Student: The target is a bacterial HU family DNA-binding protein: MTSKHLIECVAVKVGLTRKAAEEAVKATFSIMAEALAAKEEVTIANFGKFAVKTRAARTTRNPATGAIIESPEKDVVKFKASKVLLDSAN

The starting design is an 88-residue minibinder: MDEDEIELVLLMAFAAMLLERMIEEAEKKDDDEVEDLMETAEEAMEVFSKFLRKMLKSADGETRELVRAALSINQEAQEEVKRKKEKS

A model of the two together, with the target as the first chain:
């Protein structure tokens, strides 16, 4: 698991057992992943937001058949960093 | 580092993993959203990288280990997204 050190740090900082910290981390990840899959915005103060933006319709061509393929207008996820985050990074 | 900065570091590690997972799920569905998600991931991960590198310069003791872990997660995600774009 790529987040083992993250889980250990969370457990120490919050005063949880490692098992409880792992469960909290996994639940948070699942809840956020489900929200974004449903195209719901996720806003976290001082960090940023996963916004839902409309991408314009576009037309492509199937290279095998030459048929015109229309990709309709679509909602896509974008990340917008907060001003606090951007100022801290620069 | 103060508690707010620690929270941001943790959130960046989460966000990097989440974005990578979203790209993988879109790839499985052969969804044309993959390209949009890769662009989003690149933009976000670049911001995270700048913040984490800055924090690493000033972090000490226990917080330095946390920042290193988050930076490693973010860097691996950046490399994976880059590899996927080169293949697409």
């Amino acid at each position: 698991m790529t987040s083992k050190h993250l889980i250990e740090c969370v457990a120490v900082k919050v005063g949880l057992t490692r098992k409880a910290a792992e469960e909290a981390v996994k639940a948070t990840f699942s809840i956020m992943a489900e929200a974004l899959a449903a195209k719901e915005e996720v806003t976290i103060a001082n960090f940023g937001k996963f916004a839902v933006k409309t991408r314009a319709a576009r037309t492509t061509r199937n290279p095998a058949t030459g048929a015109i393929i229309e990709s309709p207008e679509k909602d896509v996820v974008k990340f917008k960093a907060s001003k606090v985050l951007l100022d801290s990074a620069n | 580092m103060d508690e707010d900065e620690i929270e941001l570091v943790l959130l960046m590690a989460f966000a990097a993993m989440l974005l990578e997972r979203m790209i993988e799920e879109a790839e499985k569905k052969d969804d044309d959203e993959v390209e949009d998600l890769m662009e989003t991931a690149e933009e976000a991960m670049e911001v995270f990288s700048k913040f984490l590198r800055k924090m690493l310069k000033s972090a000490d003791g226990e917080t330095r280990e946390l920042v290193r872990a988050a930076l490693s997660i973010n860097q691996e995600a950046q490399e994976e997204v880059k590899r996927k774009k080169e293949k697409s």

Where do they meet?

Tutor: Binder helix 1 lies across a hydrophobic surface that includes target Phe29, Phe47 and Phe50. Helix 2 runs past target Phe79 and Leu85, with salt bridges to target Arg55, Lys74 and Lys78, while helix 3 touches target Cys9. All structures and binding outcomes here are computed predictions, not measurements.

Student: What does L11I+I73V do to the starting design?

Tutor: It is expected to make a weaker binder. Ile11 keeps leucine's contacts with target Ile44 and Phe47, and Val73 settles against target Thr2. Binder Leu10 loses target Leu6 and binder Glu33 loses its salt bridge, but other contacts form, so the cause is unclear.

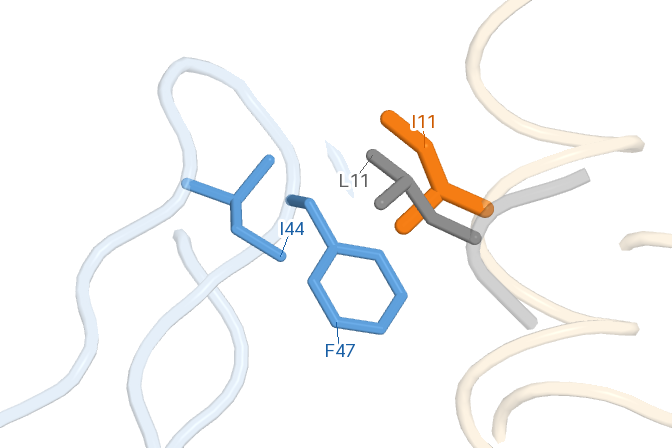
L11I beside target Ile44 and Phe47, with the old side chain gray, the new one orange and target residues blue. Dashes in these pictures mark polar contacts in a single prediction; some don't hold up in repeat predictions, and the text doesn't count them.

Student: And L10N+A44R+F51Q?

Tutor: Expect a far weaker binder, with no reliable docking arrangement. The original residues covered target Leu6 and Val10, Phe79, and the patch around Leu85, respectively. Polar or charged replacements probably suit those greasy surfaces poorly.

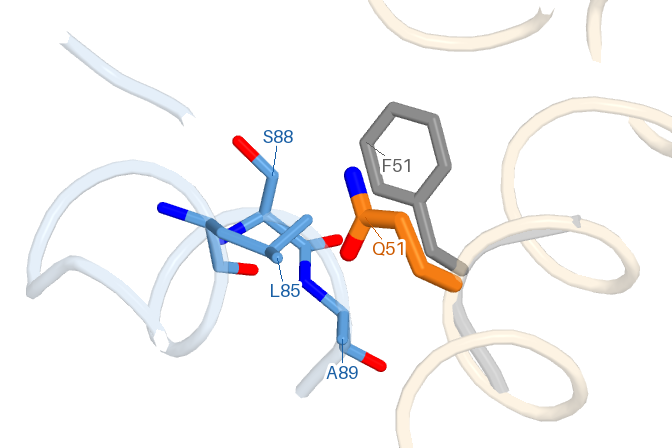
F51Q near target Leu85, Ser88 and Ala89, with the variant laid onto the earlier pose.

Student: How about F14L+L18F+S72A?

Tutor: This variant is expected to be a stronger binder and becomes the running best. Phe18 keeps target Phe29, Met32, Ala33 and Leu36 and also reaches Phe50, plausibly filling the hollow better. Leu14 trades target Thr28 for Val25, while position 72 stays off the interface.

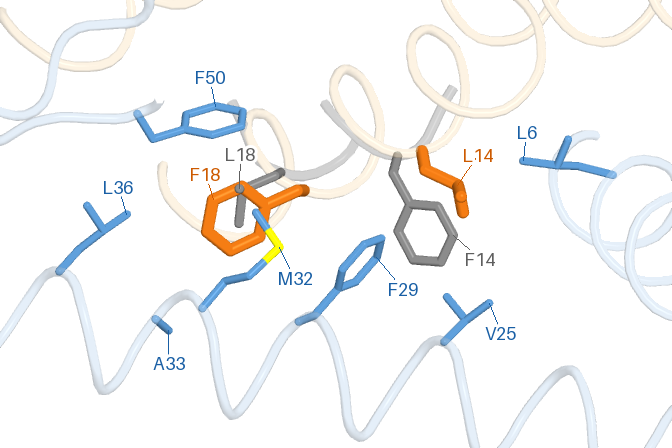
L18F and F14L among target Val25, Phe29, Met32, Leu36 and Phe50.

Student: What happens when L19H+E33R+A44V is added?

Tutor: A far weaker binder is expected, and its placement is uncertain. Binder Leu19 lay against target Phe50, and Ala44 against Phe79. Histidine may be too polar, valine too bulky, or Arg33 unwelcome near target Lys74; their effects can't be separated.

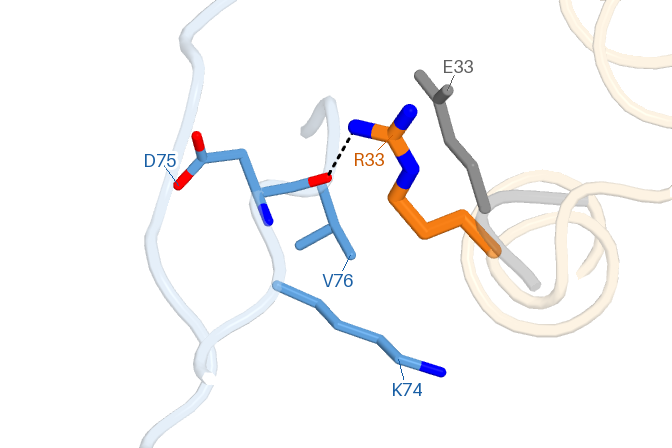
E33R near target Lys74, Asp75 and Val76.

Student: What about L8M+M12A?

Tutor: That pair is expected to give a stronger binder, the new running best. Met8 moves from target Phe47 to Val84. Ala12 keeps Phe47 but releases target Leu85, which binder Phe48 now touches. Shrinking position 12 may let its neighbors fit better.

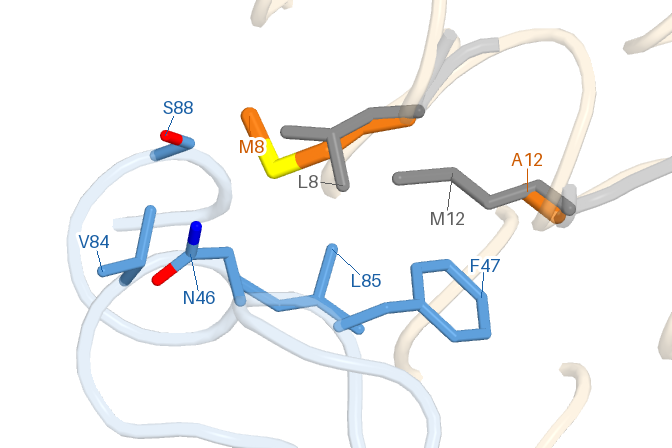
L8M and M12A around target Phe47, Val84 and Leu85.

Student: And A12F+E33N+F48M+A69H?

Tutor: It is expected to be a much weaker binder, with no trustworthy model of the complex. Phe12 may crowd target Phe47, while Met48 removes a ring that touched target Phe47, Phe79 and Leu85. Positions 33 and 69 had only grazed the target.

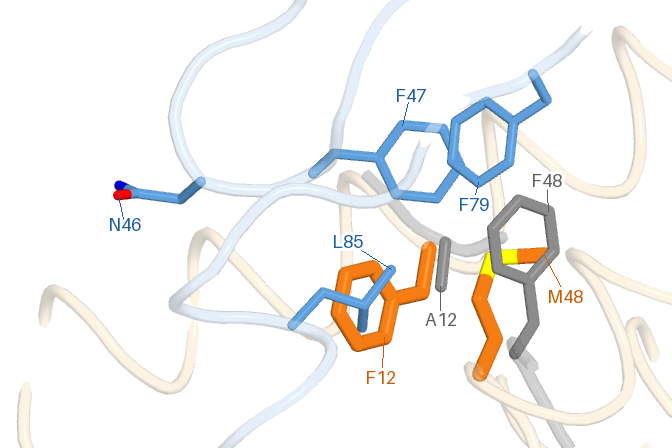
F48M and A12F near target Phe47, Phe79 and Leu85.

Student: How does L14F+L19M+D36E fare?

Tutor: The expectation is a weaker binder. Phe14 gains target Thr28 and Met32 but leaves Leu6, Met19 still meets target Phe50, and Glu36 keeps both salt bridges. Binder Met22 loses target Leu36 and binder Glu43 loses Lys78, so larger side chains may be disturbing the surrounding fit.

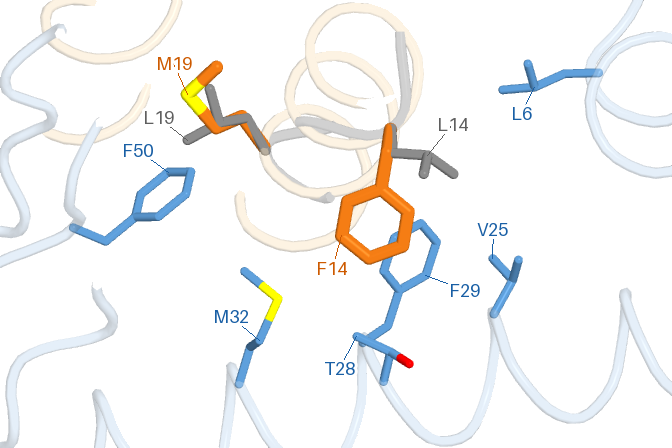
L14F and L19M with target Leu6, Thr28, Phe29, Met32 and Phe50.

Student: What comes of L10M+L11I+R68K+I73V?

Tutor: These are expected to make a stronger binder, and all carry forward. Leu10 only brushed the target, whereas flexible Met10 rests on target Val10 and Lys13. Binder Glu76 gains a hydrogen bond to target Thr2. Ile11 and Val73 keep the existing contacts, and Lys68 makes no lasting ones. L11I+I73V fared worse earlier, so the background or accompanying swaps seem to matter.

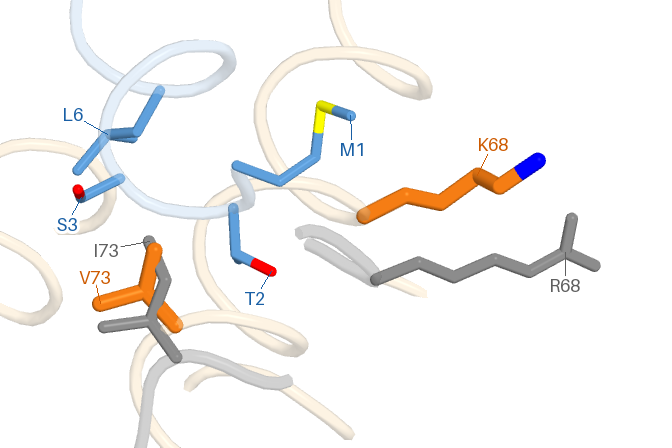
I73V and R68K, shown with target Met1, Thr2, Ser3 and Leu6.

Student: And F18M+D36N+F48L?

Tutor: A far weaker binder is expected. Met18 gives up target Ala33 and Leu36, and Leu48 gives up target Phe79 and Leu85. Neutral Asn36 cannot keep the salt bridges to target Arg55 and Lys74. Any of these losses could contribute.

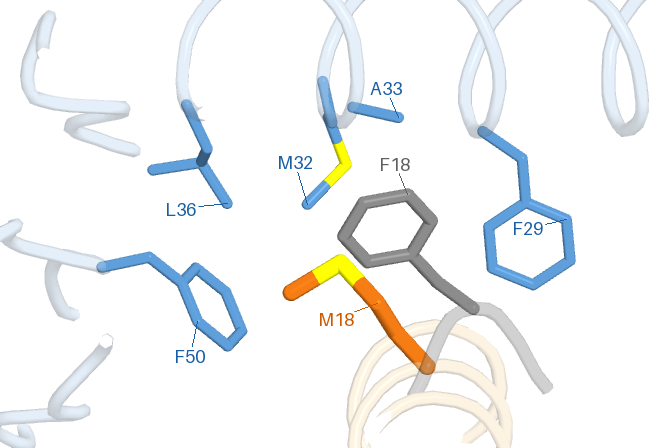
F18M among target Phe29, Met32, Ala33, Leu36 and Phe50.

Student: What about L19Q+V73S?

Tutor: That too is expected to be a far weaker binder, with no dependable pose. Leu19 covered target Phe50, and Val73 met target Thr2 and Leu6. Burying polar groups there would probably cost hydrogen bonds to water with little in return.

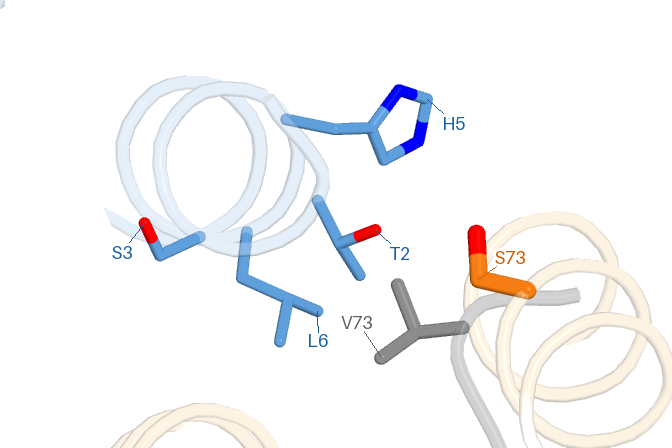
V73S beside target Thr2, Ser3, His5 and Leu6.

Student: How does D32P+E43D+L66Q+A70V compare?

Tutor: It is expected to be a weaker binder. Pro32 loses the backbone hydrogen bond to target Lys74, and shorter Asp43 no longer pairs with target Lys78. Gln66 and Val70 both pick up target Met1, apparently too little to compensate.

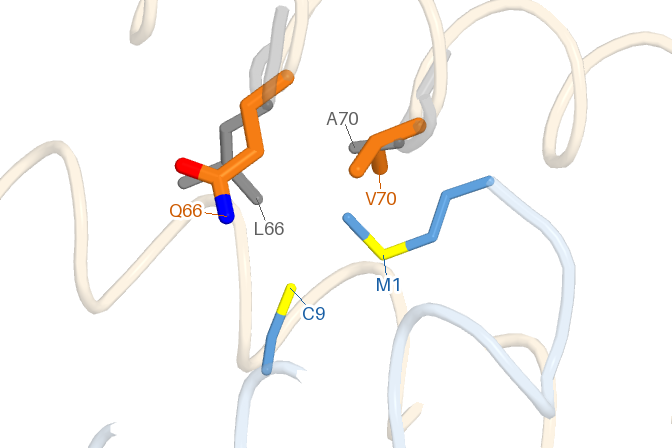
L66Q and A70V near target Met1 and Cys9, with the old binder laid onto the new pose.

Student: And L19S+E43K?

Tutor: Expect a much weaker binder. Small, polar Ser19 hardly reaches target Phe50. Lys43 reverses the charge that paired with target Lys78, and that salt bridge disappears.

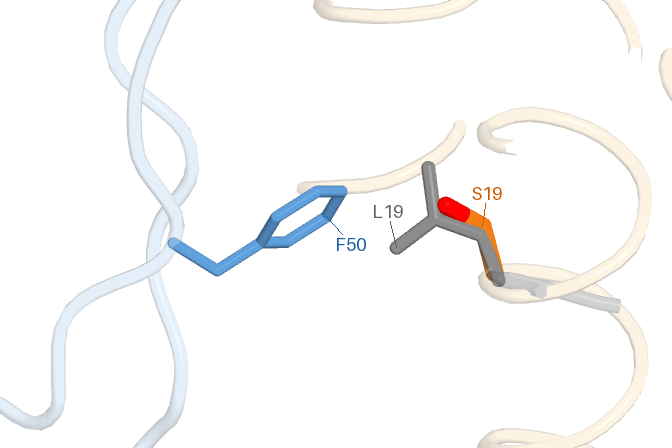
L19S beside target Phe50.

Student: What does M8I+L14Y+K54A+V73T do?

Tutor: It is expected to yield a far weaker binder. Tyr14 adds packing and a hydrogen bond to the backbone of target Phe29. However, Ile8 abandons target Phe47, Val84 and Leu85 for Asn46, Ala54 loses the hydrogen bond to target Asn90, and Thr73 slips off target Leu6.

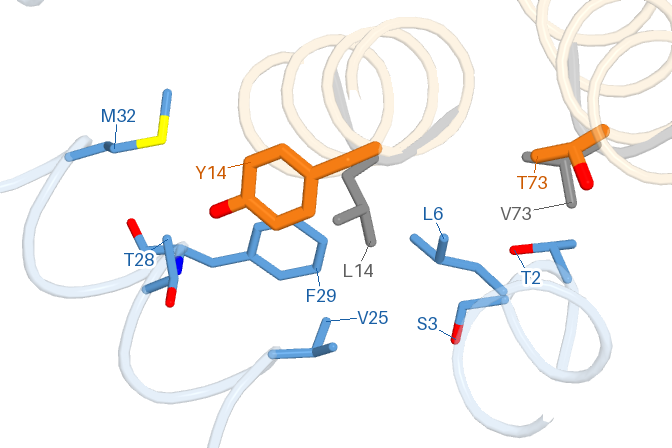
L14Y and V73T with target Thr2, Leu6, Val25, Phe29 and Met32.

Student: How about E3M+L19Y?

Tutor: The pair is expected to be a weaker binder. Tyr19 keeps target Phe50 and adds packing and a hydrogen bond at Phe79. But Met3 forfeits the salt bridge to target Lys13, and binder Met22 shifts off target Leu36, perhaps displaced by the larger ring.

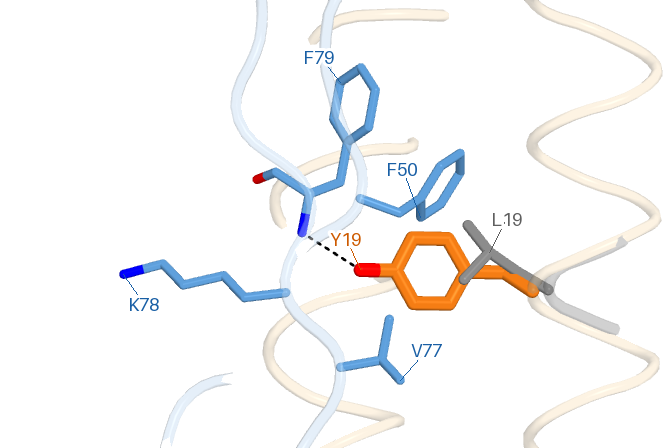
L19Y near target Phe50, Val77, Lys78 and Phe79.

Student: And M10L+K54Y?

Tutor: A weaker binder is expected here as well. Leu10 retains target Lys13 but loses Val10. Tyr54 leans on target Ser88, giving up lysine's hydrogen bond to the backbone of Asn90.

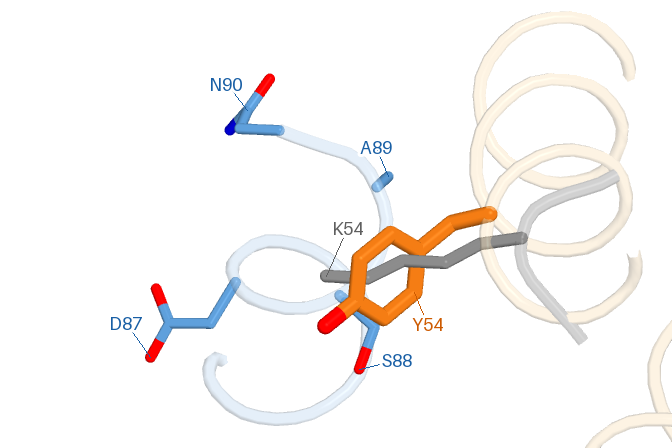
K54Y beside target Asp87, Ser88, Ala89 and Asn90.

Student: What happens with A13G+E24R?

Tutor: This variant is expected to be a stronger binder and takes over as the running best. Gly13 has less contact with target Leu6 than alanine did, and position 24 has no lasting contact before or after. Binder Leu66 regains target Cys9, but the contacts don't really explain the gain.

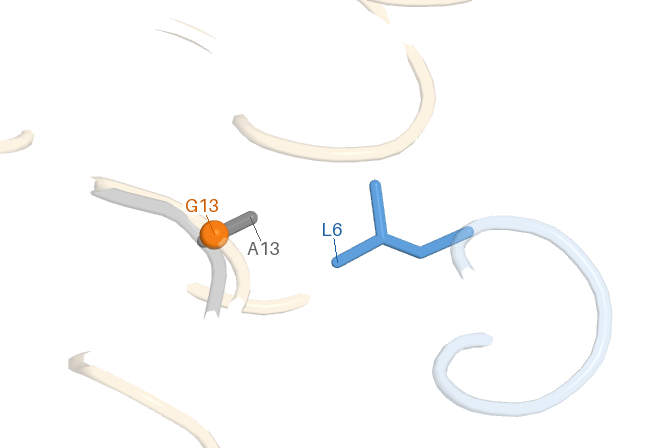
A13G beside target Leu6.

Student: And K54L+A70L+E76D?

Tutor: It is expected to be a far weaker binder. Leu54 touches target Ser88, but its side chain cannot hydrogen-bond to Asn90. Shorter Asp76 loses the hydrogen bond to target Thr2, while Leu70, like alanine, only skims target Leu6.

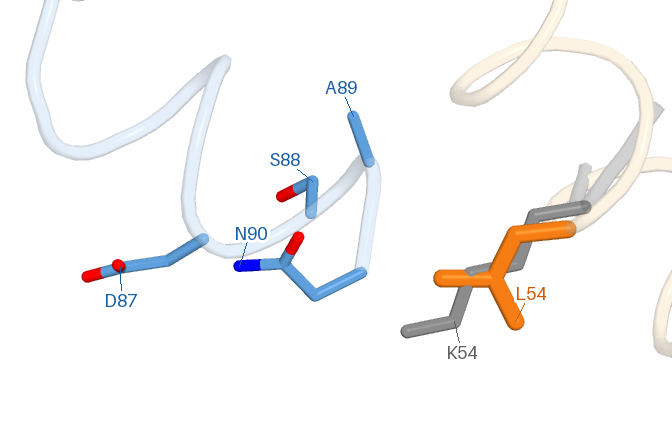
K54L near target Asp87, Ser88, Ala89 and Asn90.

Student: What about F18S+L19V?

Tutor: The expectation is a much weaker binder. Ser18 keeps only target Phe29 from phenylalanine's broad footprint, and Val19 falls short of target Phe50. Valine is hydrophobic, so reach probably matters here as well as chemistry.

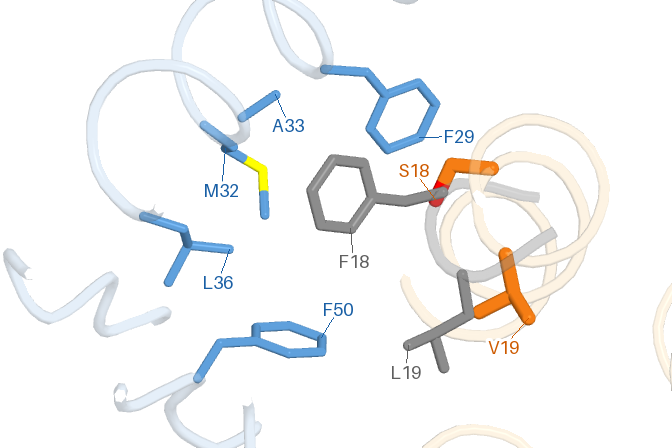
F18S and L19V among target Phe29, Met32, Ala33, Leu36 and Phe50.

Student: Which design comes out best overall?

Tutor: The one carrying L8M+L10M+L11I+M12A+A13G+F14L+L18F+E24R+R68K+S72A+I73V. It is expected to be a far stronger binder than the start, and its interface is predicted with confidence.

Its sequence is: MDEDEIEMVMIAGLAAMFLERMIREAEKKDDDEVEDLMETAEEAMEVFSKFLRKMLKSADGETRELVKAALAVNQEAQEEVKRKKEKS

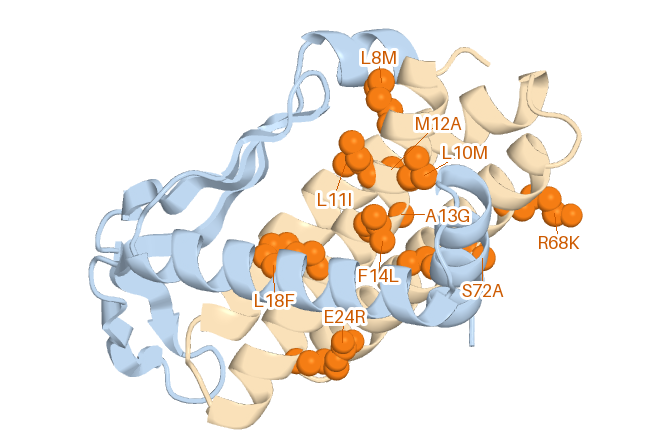
The whole final complex, with the target pale blue, the binder pale orange and side chains that differ from the start as orange spheres.

Student: So what does this target want from a binder?

Tutor: The predictions favor a closely fitted hydrophobic face, though every variant combines swaps, so individual roles are inferences. On helix 1, binder Phe18 spans target Phe29, Leu36 and Phe50, flanked by leucines at 14 and 19. Methionines at 8 and 10 reach target Val84 and Val10, while Ile11 and small Ala12 meet target Phe47. On helix 2, binder Ala44, Phe48 and Phe51 cover the region around target Phe79 and Leu85. On helix 3, Val73 rests on target Leu6.

Around that core, they favor acidic binder residues facing the target's positive charges: Glu3 at Lys13, Asp32 at Lys74, and Asp36 at Arg55 and Lys74. Binder Lys54 and Glu76 supply hydrogen bonds to target Asn90 and Thr2.

They disfavor polar side chains at binder positions 10, 18, 19, 51 and 73, extra bulk at 12, 14 and 44, smaller residues at 18, 19 and 48, and giving up those surrounding salt bridges and hydrogen bonds.